# Antibody recognition of the thiamine biosynthesis protein ThiS from Desulfovibrionales

Target, thiamine biosynthesis protein ThiS: MRIEVQCFATLASHTPQGGSMDVVEGTTIEKLIEMLNIDKNEVRLVFVNGKNQADWSFRIHPGDRIGIFPPVGGG

Starting antibody Fv, heavy and light variable domains, each numbered sequentially: VH: QVQLQQPGADLVRPGVSVKLSCKASGYDFDTSYMNWVKQRPGQGLEWIGMIDVLKDEVRLSQKFKDKATLTVDKSSSTAYMQLSSPTSEDSAVYYCARDDDDEGLMEYWGQGTLVTVSA VL: DIVLTQSPASLTVSLGQRATISCRASKSLDKFDVDFLEWYQQKPGQPPKLLIYRADNLASGIPARFSGSGSRTDFTLTINPVEADDVATYYCQQESEDSITFGGGTKLEIK

Co-folded model of the target and the binder:
Amino acid sequence: MRIEVQCFATLASHTPQGGSMDVVEGTTIEKLIEMLNIDKNEVRLVFVNGKNQADWSFRIHPGDRIGIFPPVGGG
Amino acid sequence: QVQLQQPGADLVRPGVSVKLSCKASGYDFDTSYMNWVKQRPGQGLEWIGMIDVLKDEVRLSQKFKDKATLTVDKSSSTAYMQLSSPTSEDSAVYYCARDDDDEGLMEYWGQGTLVTVSA
Amino acid sequence: DIVLTQSPASLTVSLGQRATISCRASKSLDKFDVDFLEWYQQKPGQPPKLLIYRADNLASGIPARFSGSGSRTDFTLTINPVEADDVATYYCQQESEDSITFGGGTKLEIK
């Protein structure tokens, strides 16, 4: 399934080329963070379609827009 | 319930460093962020900085990098802010404010400590 | 640092009227369709109280007569209807960069 991903500030280099990627059905936010080679302790907030998702066991759906933010400053 | 206790006032001599305390209760102190905010009498709010309690990592606004030192004592669930070389410009109310775990928002505030730097 | 300019500096309204407060940012606060802008209420002798987060979300326990709108650089806090308990100073705040900044405040009074 195809999703859009953008990582911000200190995490920006982890953004997939072109701002999108394919993941298998049932992929969670926690798994996505791992797939992007991000240390989950550096992630403060994850937005799914403009809404913060504090439960990182949340299963991502096709076409979801995922924003990954470190501590302090929207970035 | 989340509570942040600050002393109400502190009278400080110019040039004598002062360490302000913010004692936290009602949440997991070790996995949170503590912000410090300055407000001069009759003036607006200024963010001083924050400390990531888990990592013991500090981010300061540029204006305060040579003025404020942020620390924590995890064993007492207390955050501290030290003002170096106080002047009359440092006379203000100083608030601690804790980020909410889920949203990263300054939702919980102490009552503030009024610092008065005497001549 | 991002400068937040609030207008007006002070506002006087009658009970039951609509109050509108503006906050303009020197740089877009939008990151991936999220605007990192908060609104606070502060009464004399009290700490600030969070009203609105991320432009248009009502904070817990805040009455629905408070609302936020706007995006990118232009934001509005609306109080409708204004009640006596709303006499306070209102601040906008941004957190879209490395550091947090506040607007200069808008004092609301009731005539």

Every structure and every outcome below is computed, a prediction model's view of the interface rather than a laboratory measurement.

## Light CDR1 on the target's strands

With light Phe32Tyr and light Asp33Trp, binding is predicted to weaken sharply, so the starting design remains the baseline. Both residues sit in light CDR1. In the baseline, Phe32 lies against target Gln6, Phe8, Arg65, Ile66 and Gly67, while Asp33 forms a salt bridge with target Arg65. In the mutant, the model settles on no reliable placement for either new side chain. One possible reason is that tryptophan, far larger than aspartate, is hard to fit here, but the two replacements are not separated.

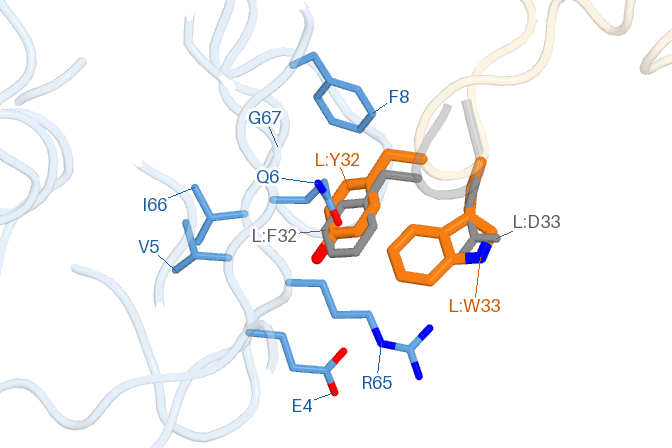
Close-up of light Phe32Tyr and Asp33Trp near target Phe8, Arg65 and Ile66, with the old side chains in gray, the new ones in orange and the target's residues in blue. These views use one predicted model apiece and draw its polar contacts as dashes; some don't hold up in repeat predictions, and the text doesn't count them.

## Heavy CDR3 and target Arg44

Our model estimates that heavy Asp99Glu improves binding, and this mutant becomes the new baseline. Position 99 is in heavy CDR3, where the original aspartate only grazes target Arg44. Glutamate forms a salt bridge with that arginine. Both side chains are negatively charged, so the likely difference is length: glutamate is one carbon longer and may reach Arg44 more easily.

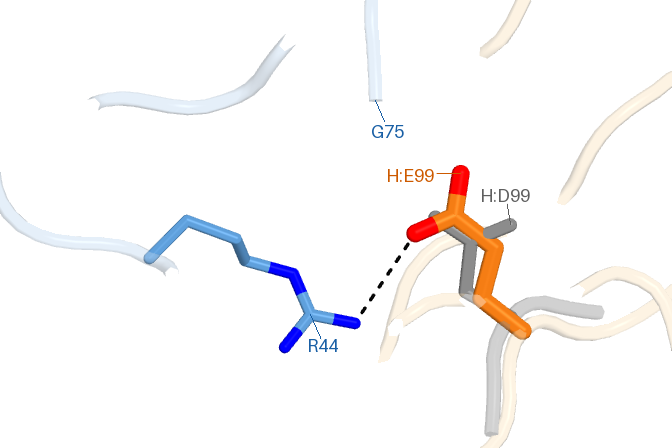
Close-up of heavy Asp99Glu with target Arg44 and Gly75.

## Both chains around target Asn52 and Phe47

Adding heavy Arg59Asp, heavy Asp102Ser, light Phe32Tyr and light Glu95Leu to the binder should make binding much weaker, and the baseline does not change. Before the replacements, heavy Arg59 in CDR2 brushes target Pro71. Heavy Asp102 in CDR3 hydrogen-bonds to target Asn52 through its backbone and rests on target Ala54. Light Phe32 covers target Glu4, Gln6, Phe8, Arg65 and Ile66, and light Glu95 in CDR3 just reaches target Gly73. Afterwards, none of the four has a dependable position. The polar hydroxyl of Tyr32 may suit its largely nonpolar role poorly, but with four changes made together, no single one can be blamed.

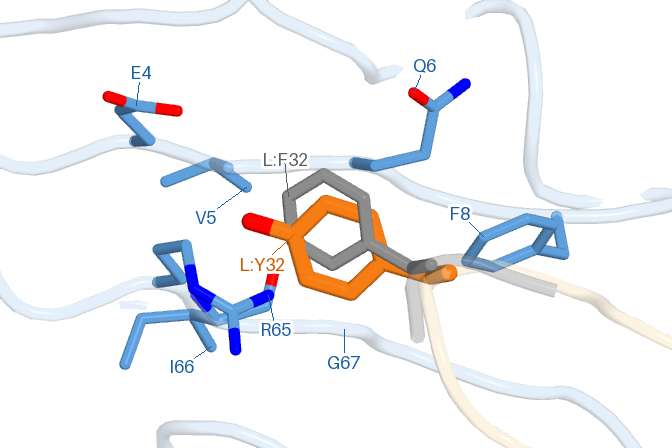
Close-up of light Phe32Tyr near target Glu4, Gln6, Phe8, Arg65 and Ile66.

With heavy Glu103Leu and light Val34Phe, binding is predicted to fall steeply, and the baseline is kept. Heavy Glu103, in CDR3, hydrogen-bonds to target Asn52 and lies against it. Light Val34, in CDR1, contacts target Phe47 and Gly50. The model cannot place either replacement with confidence. Leucine's side chain cannot hydrogen-bond to Asn52, which may account for part of the loss; the contribution of Phe34 remains unresolved.

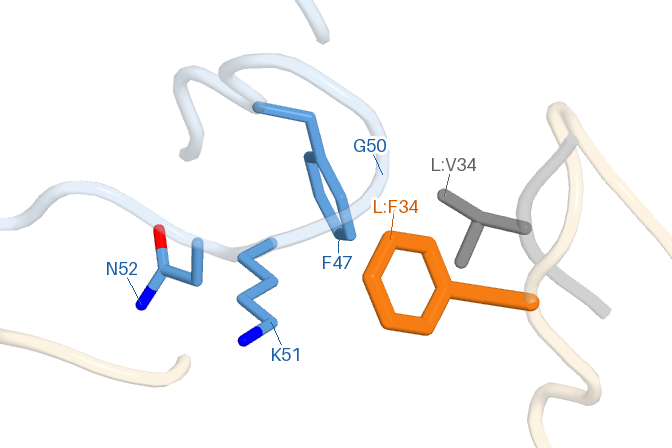
Close-up of light Val34Phe near target Phe47, Gly50, Lys51 and Asn52.

## Light CDR1 and CDR2, with heavy CDR1 and CDR2

Our model estimates that light Asp33Glu and light Arg54Tyr diminish binding, so the baseline carries on unchanged. Light Glu33 keeps the salt bridge with target Arg65, and light Tyr54, in CDR2, still lies against target Phe47 as the arginine does. The recorded difference is elsewhere: heavy Lys55 loses its side-chain hydrogen bond to the backbone of target Asn41. That loss may contribute, but the contacts at the two replaced positions do not explain the decline.

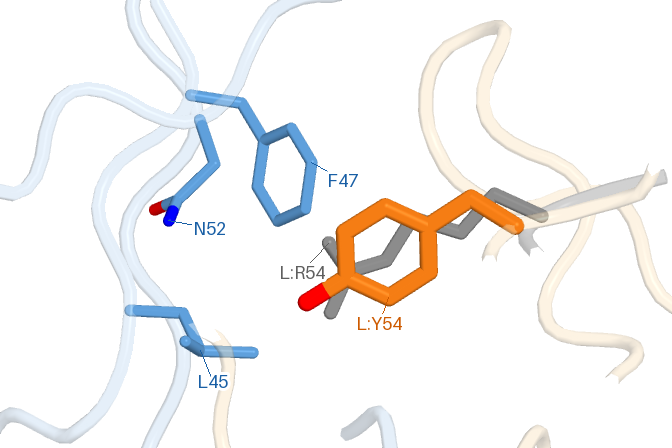
Close-up of light Arg54Tyr near target Leu45, Phe47 and Asn52.

Adding heavy Tyr33Ser, heavy Arg59Met, light Phe32Met and light Ser99His to the binder should make binding weaker, and the baseline stands. Heavy Tyr33, in CDR1, rests on target Arg44 and Pro71, whereas Ser33 makes no lasting contact. Heavy Met59 moves from grazing Pro71 to lying against target Val72. Light Met32 keeps Gln6, Phe8, Arg65 and Ile66 but gives up Glu4. Light position 99, in CDR3, has no stable target contact with either residue. The loss of the large aromatic Tyr33 is a plausible cause, though the mutant does not isolate it.

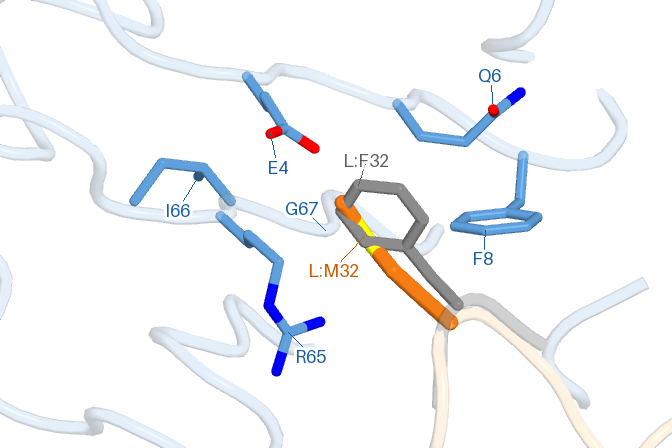
Close-up of light Phe32Met near target Glu4, Gln6, Phe8, Arg65 and Ile66.

With heavy Arg59Thr and light Val34Tyr, binding is predicted to weaken greatly, and the baseline is retained. The arginine brushes target Pro71 and the valine contacts target Phe47 and Gly50; the positions of both new side chains are uncertain. Tyrosine, like the phenylalanine tried earlier at light position 34, is much larger than valine, so limited space is a reasonable inference. Neither aromatic residue has been tested alone.

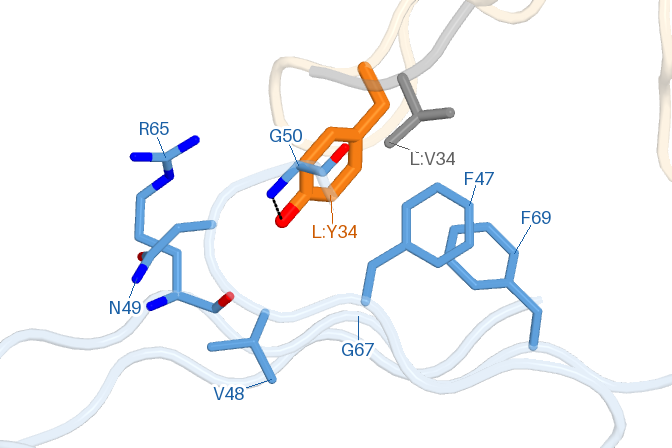
Close-up of light Val34Tyr near target Phe47, Gly50, Arg65 and Phe69.

## Heavy CDR2 and the light-chain contacts with Phe8, Phe69 and Phe47

Our model estimates that heavy Leu54Arg and light Lys31Leu improve binding, and the pair is carried forward as the new baseline. Heavy Leu54, in CDR2, has no stable contact, while Arg54 lightly touches target Asn41. In light CDR1, Lys31 and Leu31 both lie against target Phe8 and Phe69. Nonpolar leucine may be the better match for these two aromatic side chains, but the gain belongs to the pair and cannot be divided.

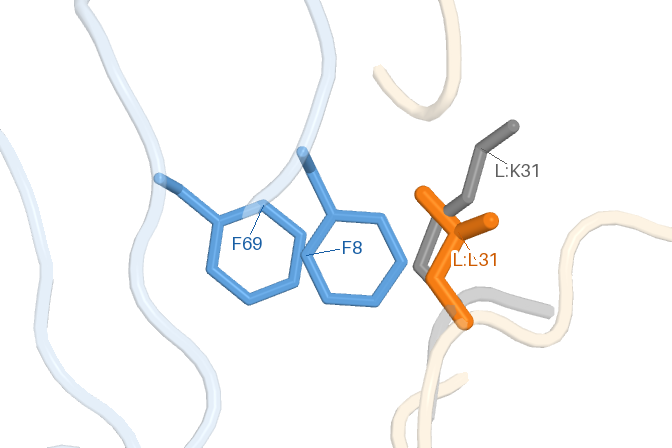
Close-up of light Lys31Leu with target Phe8 and Phe69.

Adding light Arg54Leu to the binder should make binding much weaker, and the baseline stays in place. This single replacement in light CDR2 keeps the contact with target Phe47. Elsewhere, heavy Met50 gains contact with target Val72, while heavy Glu103 no longer lies against target Asn52. The local contact does not explain so large a drop. Losing arginine's positive charge may matter, which would also fit the weaker mutant containing tyrosine here.

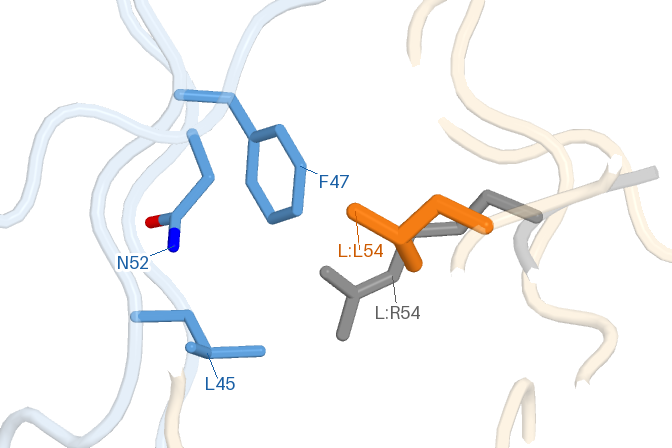
Close-up of light Arg54Leu near target Leu45, Phe47 and Asn52.

## Heavy CDR2 and CDR3, with light CDR1 and CDR3

With heavy Arg54Leu and heavy Glu99Asp, binding is predicted to weaken markedly, so neither replacement is kept. Leu54 loses the light touch on target Asn41. Asp99 trades the salt bridge with target Arg44 for a marginal contact, even as heavy Met50 gains contact with target Val72. Aspartate's shorter reach is a likely factor, consistent with the earlier change in the other direction, but the share due to position 54 is unknown.

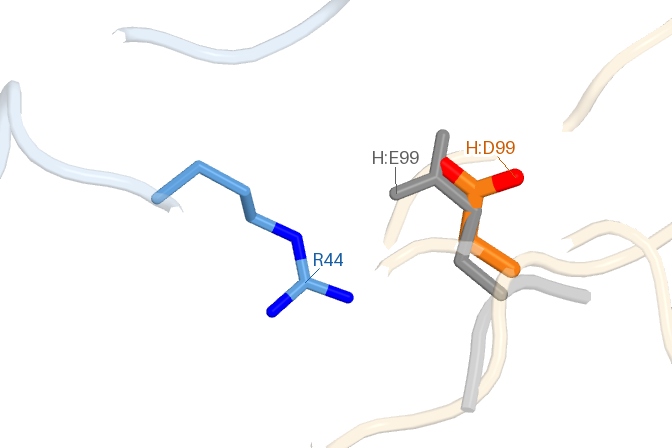
Close-up of heavy Glu99Asp with target Arg44.

Our model estimates that heavy Arg59Ser, heavy Asp102Ile, heavy Glu103Leu and heavy Gly104Glu severely diminish binding, and the baseline is unaltered. In this baseline, the Arg59 side chain hydrogen-bonds to the backbone of target Gly73 and lies against it. Asp102 holds Asn52 through its backbone and contacts Ala54, Glu103 hydrogen-bonds to Asn52, and Gly104 skims target Arg44 and Leu45. None of the four replacements has a trustworthy position. Serine is much shorter than arginine and may not reach Gly73, but the group cannot be untangled.

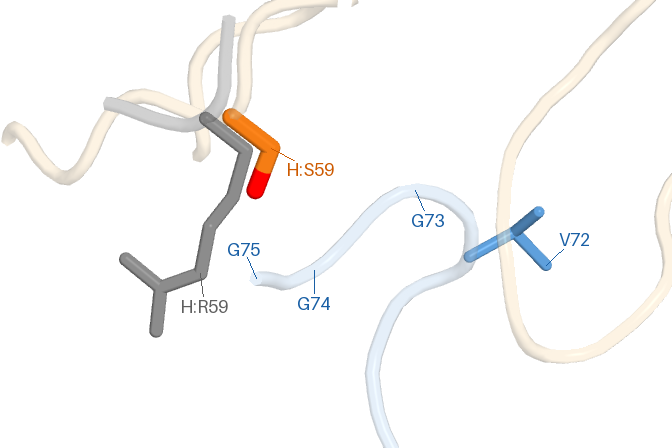
Close-up of heavy Arg59Ser near target Val72, Gly73, Gly74 and Gly75.

Adding heavy Gly104Ala, light Glu95Thr, light Ser96Ala and light Glu97Asp to the binder should make binding tighter, and all four enter the new baseline. Heavy Ala104 makes fuller contact with target Arg44 and Leu45 than glycine does. In light CDR3, Thr95 and Asp97 shift from the edge of target Val72 to light contact with Gly73 and Gly74, and Ala96 now touches Gly74. Heavy Met50 and Arg59 both come to rest on Val72. Alanine's small nonpolar side chain may help at position 104, but the gain is shared among four changes.

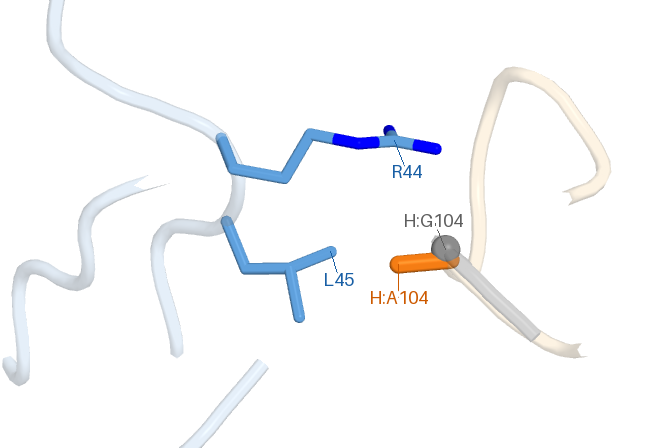
Close-up of heavy Gly104Ala with target Arg44 and Leu45.

With heavy Glu99Ala, binding is predicted to weaken drastically, and the baseline is preserved. This single replacement removes the salt bridge with target Arg44, leaving only a faint contact. Heavy Leu105 gains contact with Arg44, but heavy Asp101 loses its backbone hydrogen bond to Arg44, and heavy Asp102 loses both its backbone hydrogen bond to Asn52 and its contact with Ala54. Alanine has no charge to pair with Arg44, which probably explains much of the drop.

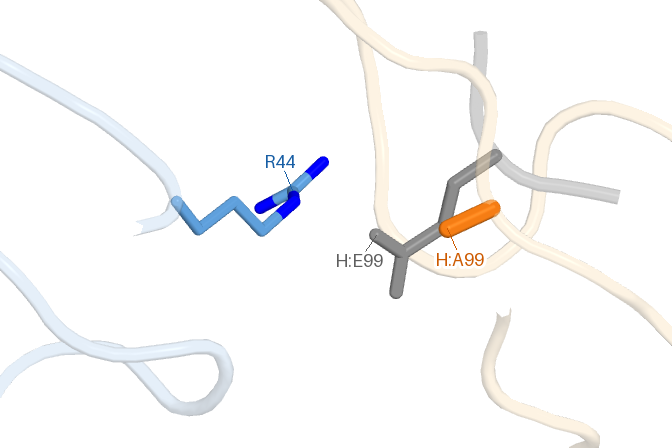
Close-up of heavy Glu99Ala with target Arg44.

Our model estimates that heavy Glu99Asn, light Leu31Asn, light Phe36His and light Asp97Lys greatly diminish binding, and the baseline holds. The residues being replaced are the Arg44 salt-bridge partner; Leu31, resting on target Phe8, Phe69 and Gly74; Phe36 in light CDR1, against target Phe47 and Phe69; and Asp97, near Gly73 and Gly74. The model finds no convincing position for any newcomer. Asparagine is neutral and cannot form a salt bridge with Arg44, a plausible contributor among four simultaneous changes.

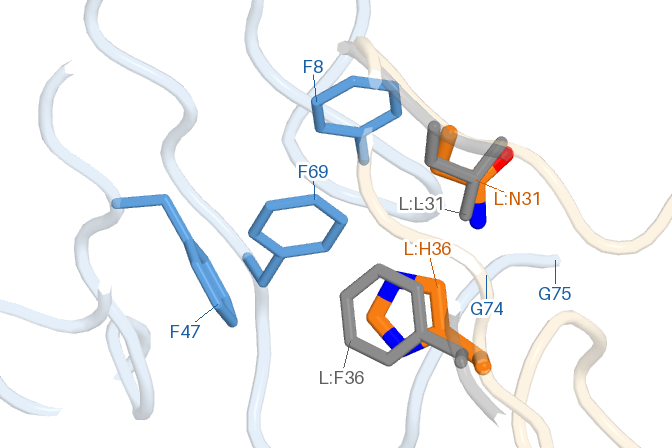
Close-up of light Leu31Asn and Phe36His near target Phe8, Phe47, Phe69 and Gly74.

## Heavy CDR2 and light CDR1

Adding heavy Asp56Asn and light Asp30Leu to the binder should make binding no different, and the baseline is not replaced. Neither position has a stable target contact before or after the change. That fits the flat result, even though both replacements remove a negative charge.

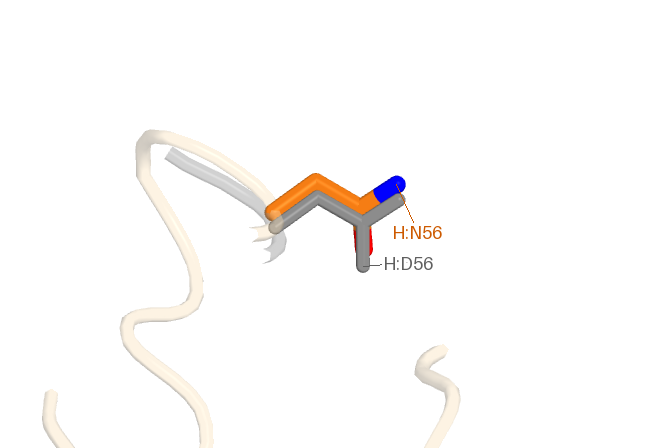
Close-up of heavy Asp56Asn, with no target residue close enough to be drawn.

With light Leu29Val, binding is predicted to hold steady, and the baseline remains. Position 29, in light CDR1, makes no stable contact with the target as either residue. Exchanging one nonpolar side chain for a slightly smaller one appears to matter little here.

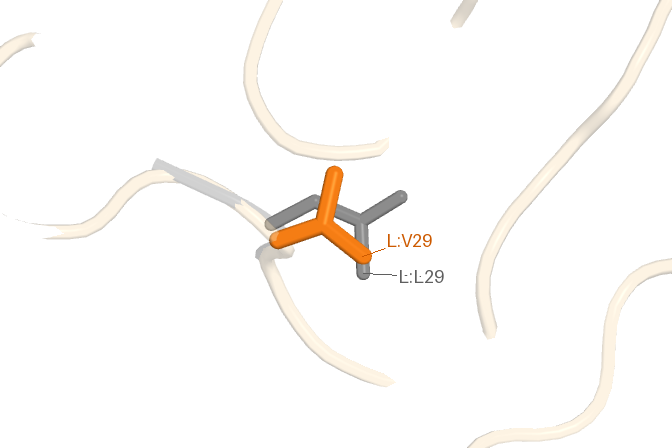
Close-up of light Leu29Val, with no target residue close enough to be drawn.

Our model estimates that light Asp33Ser does not change binding appreciably, and the baseline is again kept. Serine loses the salt bridge with target Arg65 and only skims Arg65 and Gly50, while light Phe32 loses its contact with target Glu4. The steady outcome suggests that this salt bridge adds little on its own, although the contacts do not show what compensates.

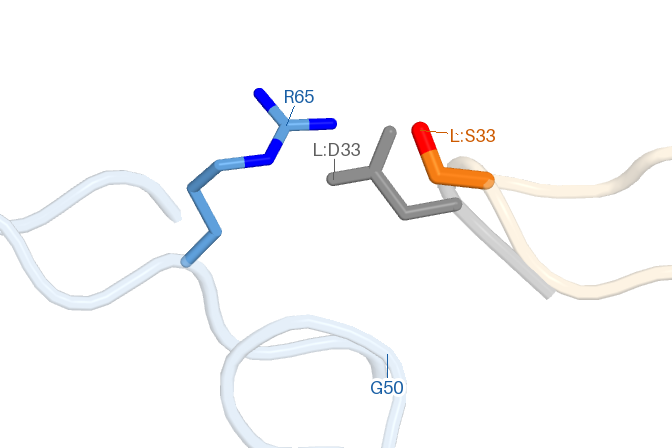
Close-up of light Asp33Ser with target Gly50 and Arg65.

## The resulting interface

The best design is the baseline that contains heavy Leu54Arg, Asp99Glu and Gly104Ala with light Lys31Leu, Glu95Thr, Ser96Ala and Glu97Asp. It is predicted to bind far better than the starting antibody, and the model is confident in its interface.

Best design, heavy and light variable domains: VH: QVQLQQPGADLVRPGVSVKLSCKASGYDFDTSYMNWVKQRPGQGLEWIGMIDVRKDEVRLSQKFKDKATLTVDKSSSTAYMQLSSPTSEDSAVYYCAREDDDEALMEYWGQGTLVTVSA VL: DIVLTQSPASLTVSLGQRATISCRASKSLDLFDVDFLEWYQQKPGQPPKLLIYRADNLASGIPARFSGSGSRTDFTLTINPVEADDVATYYCQQTADDSITFGGGTKLEIK

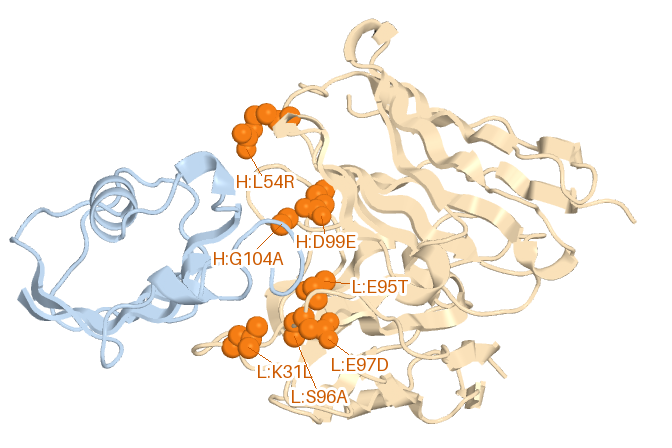
The whole final complex, with the target in pale blue, the binder in pale orange and the side chains that differ from the start as orange spheres.

## What this target wants from a binder

The predictions favor a negatively charged side chain with enough reach at heavy position 99, facing target Arg44. This is the best-supported lesson: glutamate improves on aspartate, and alanine alone is costly. Around it, they favor keeping Asp102 and Glu103 near Asn52 and a small alanine at 104, though the evidence there comes from grouped replacements.

On the light chain, the predictions favor arginine at position 54 beside Phe47. Leucine alone is harmful despite preserving that contact, and tyrosine appears in a weaker pair. They also favor nonpolar residues against the target's aromatic patch: leucine at 31, phenylalanine at 32 and 36, and compact valine at 34. Polar or bulkier substitutes there occur only in weaker mutants, always alongside other changes. Light position 33 is more forgiving, since serine is tolerated, but tryptophan is a risk.

At the heavy-chain edge, the favored choices are tyrosine at 33 and arginine at 59, near Pro71, Val72 and Gly73; every group that replaces either one weakens. Arginine at heavy 54 and the small light CDR3 residues at 95 and 96 arrive in improved groups, so their separate value is unproven. Heavy 56 and light 29 and 30, which lack stable contacts, offer little to gain from the replacements tried.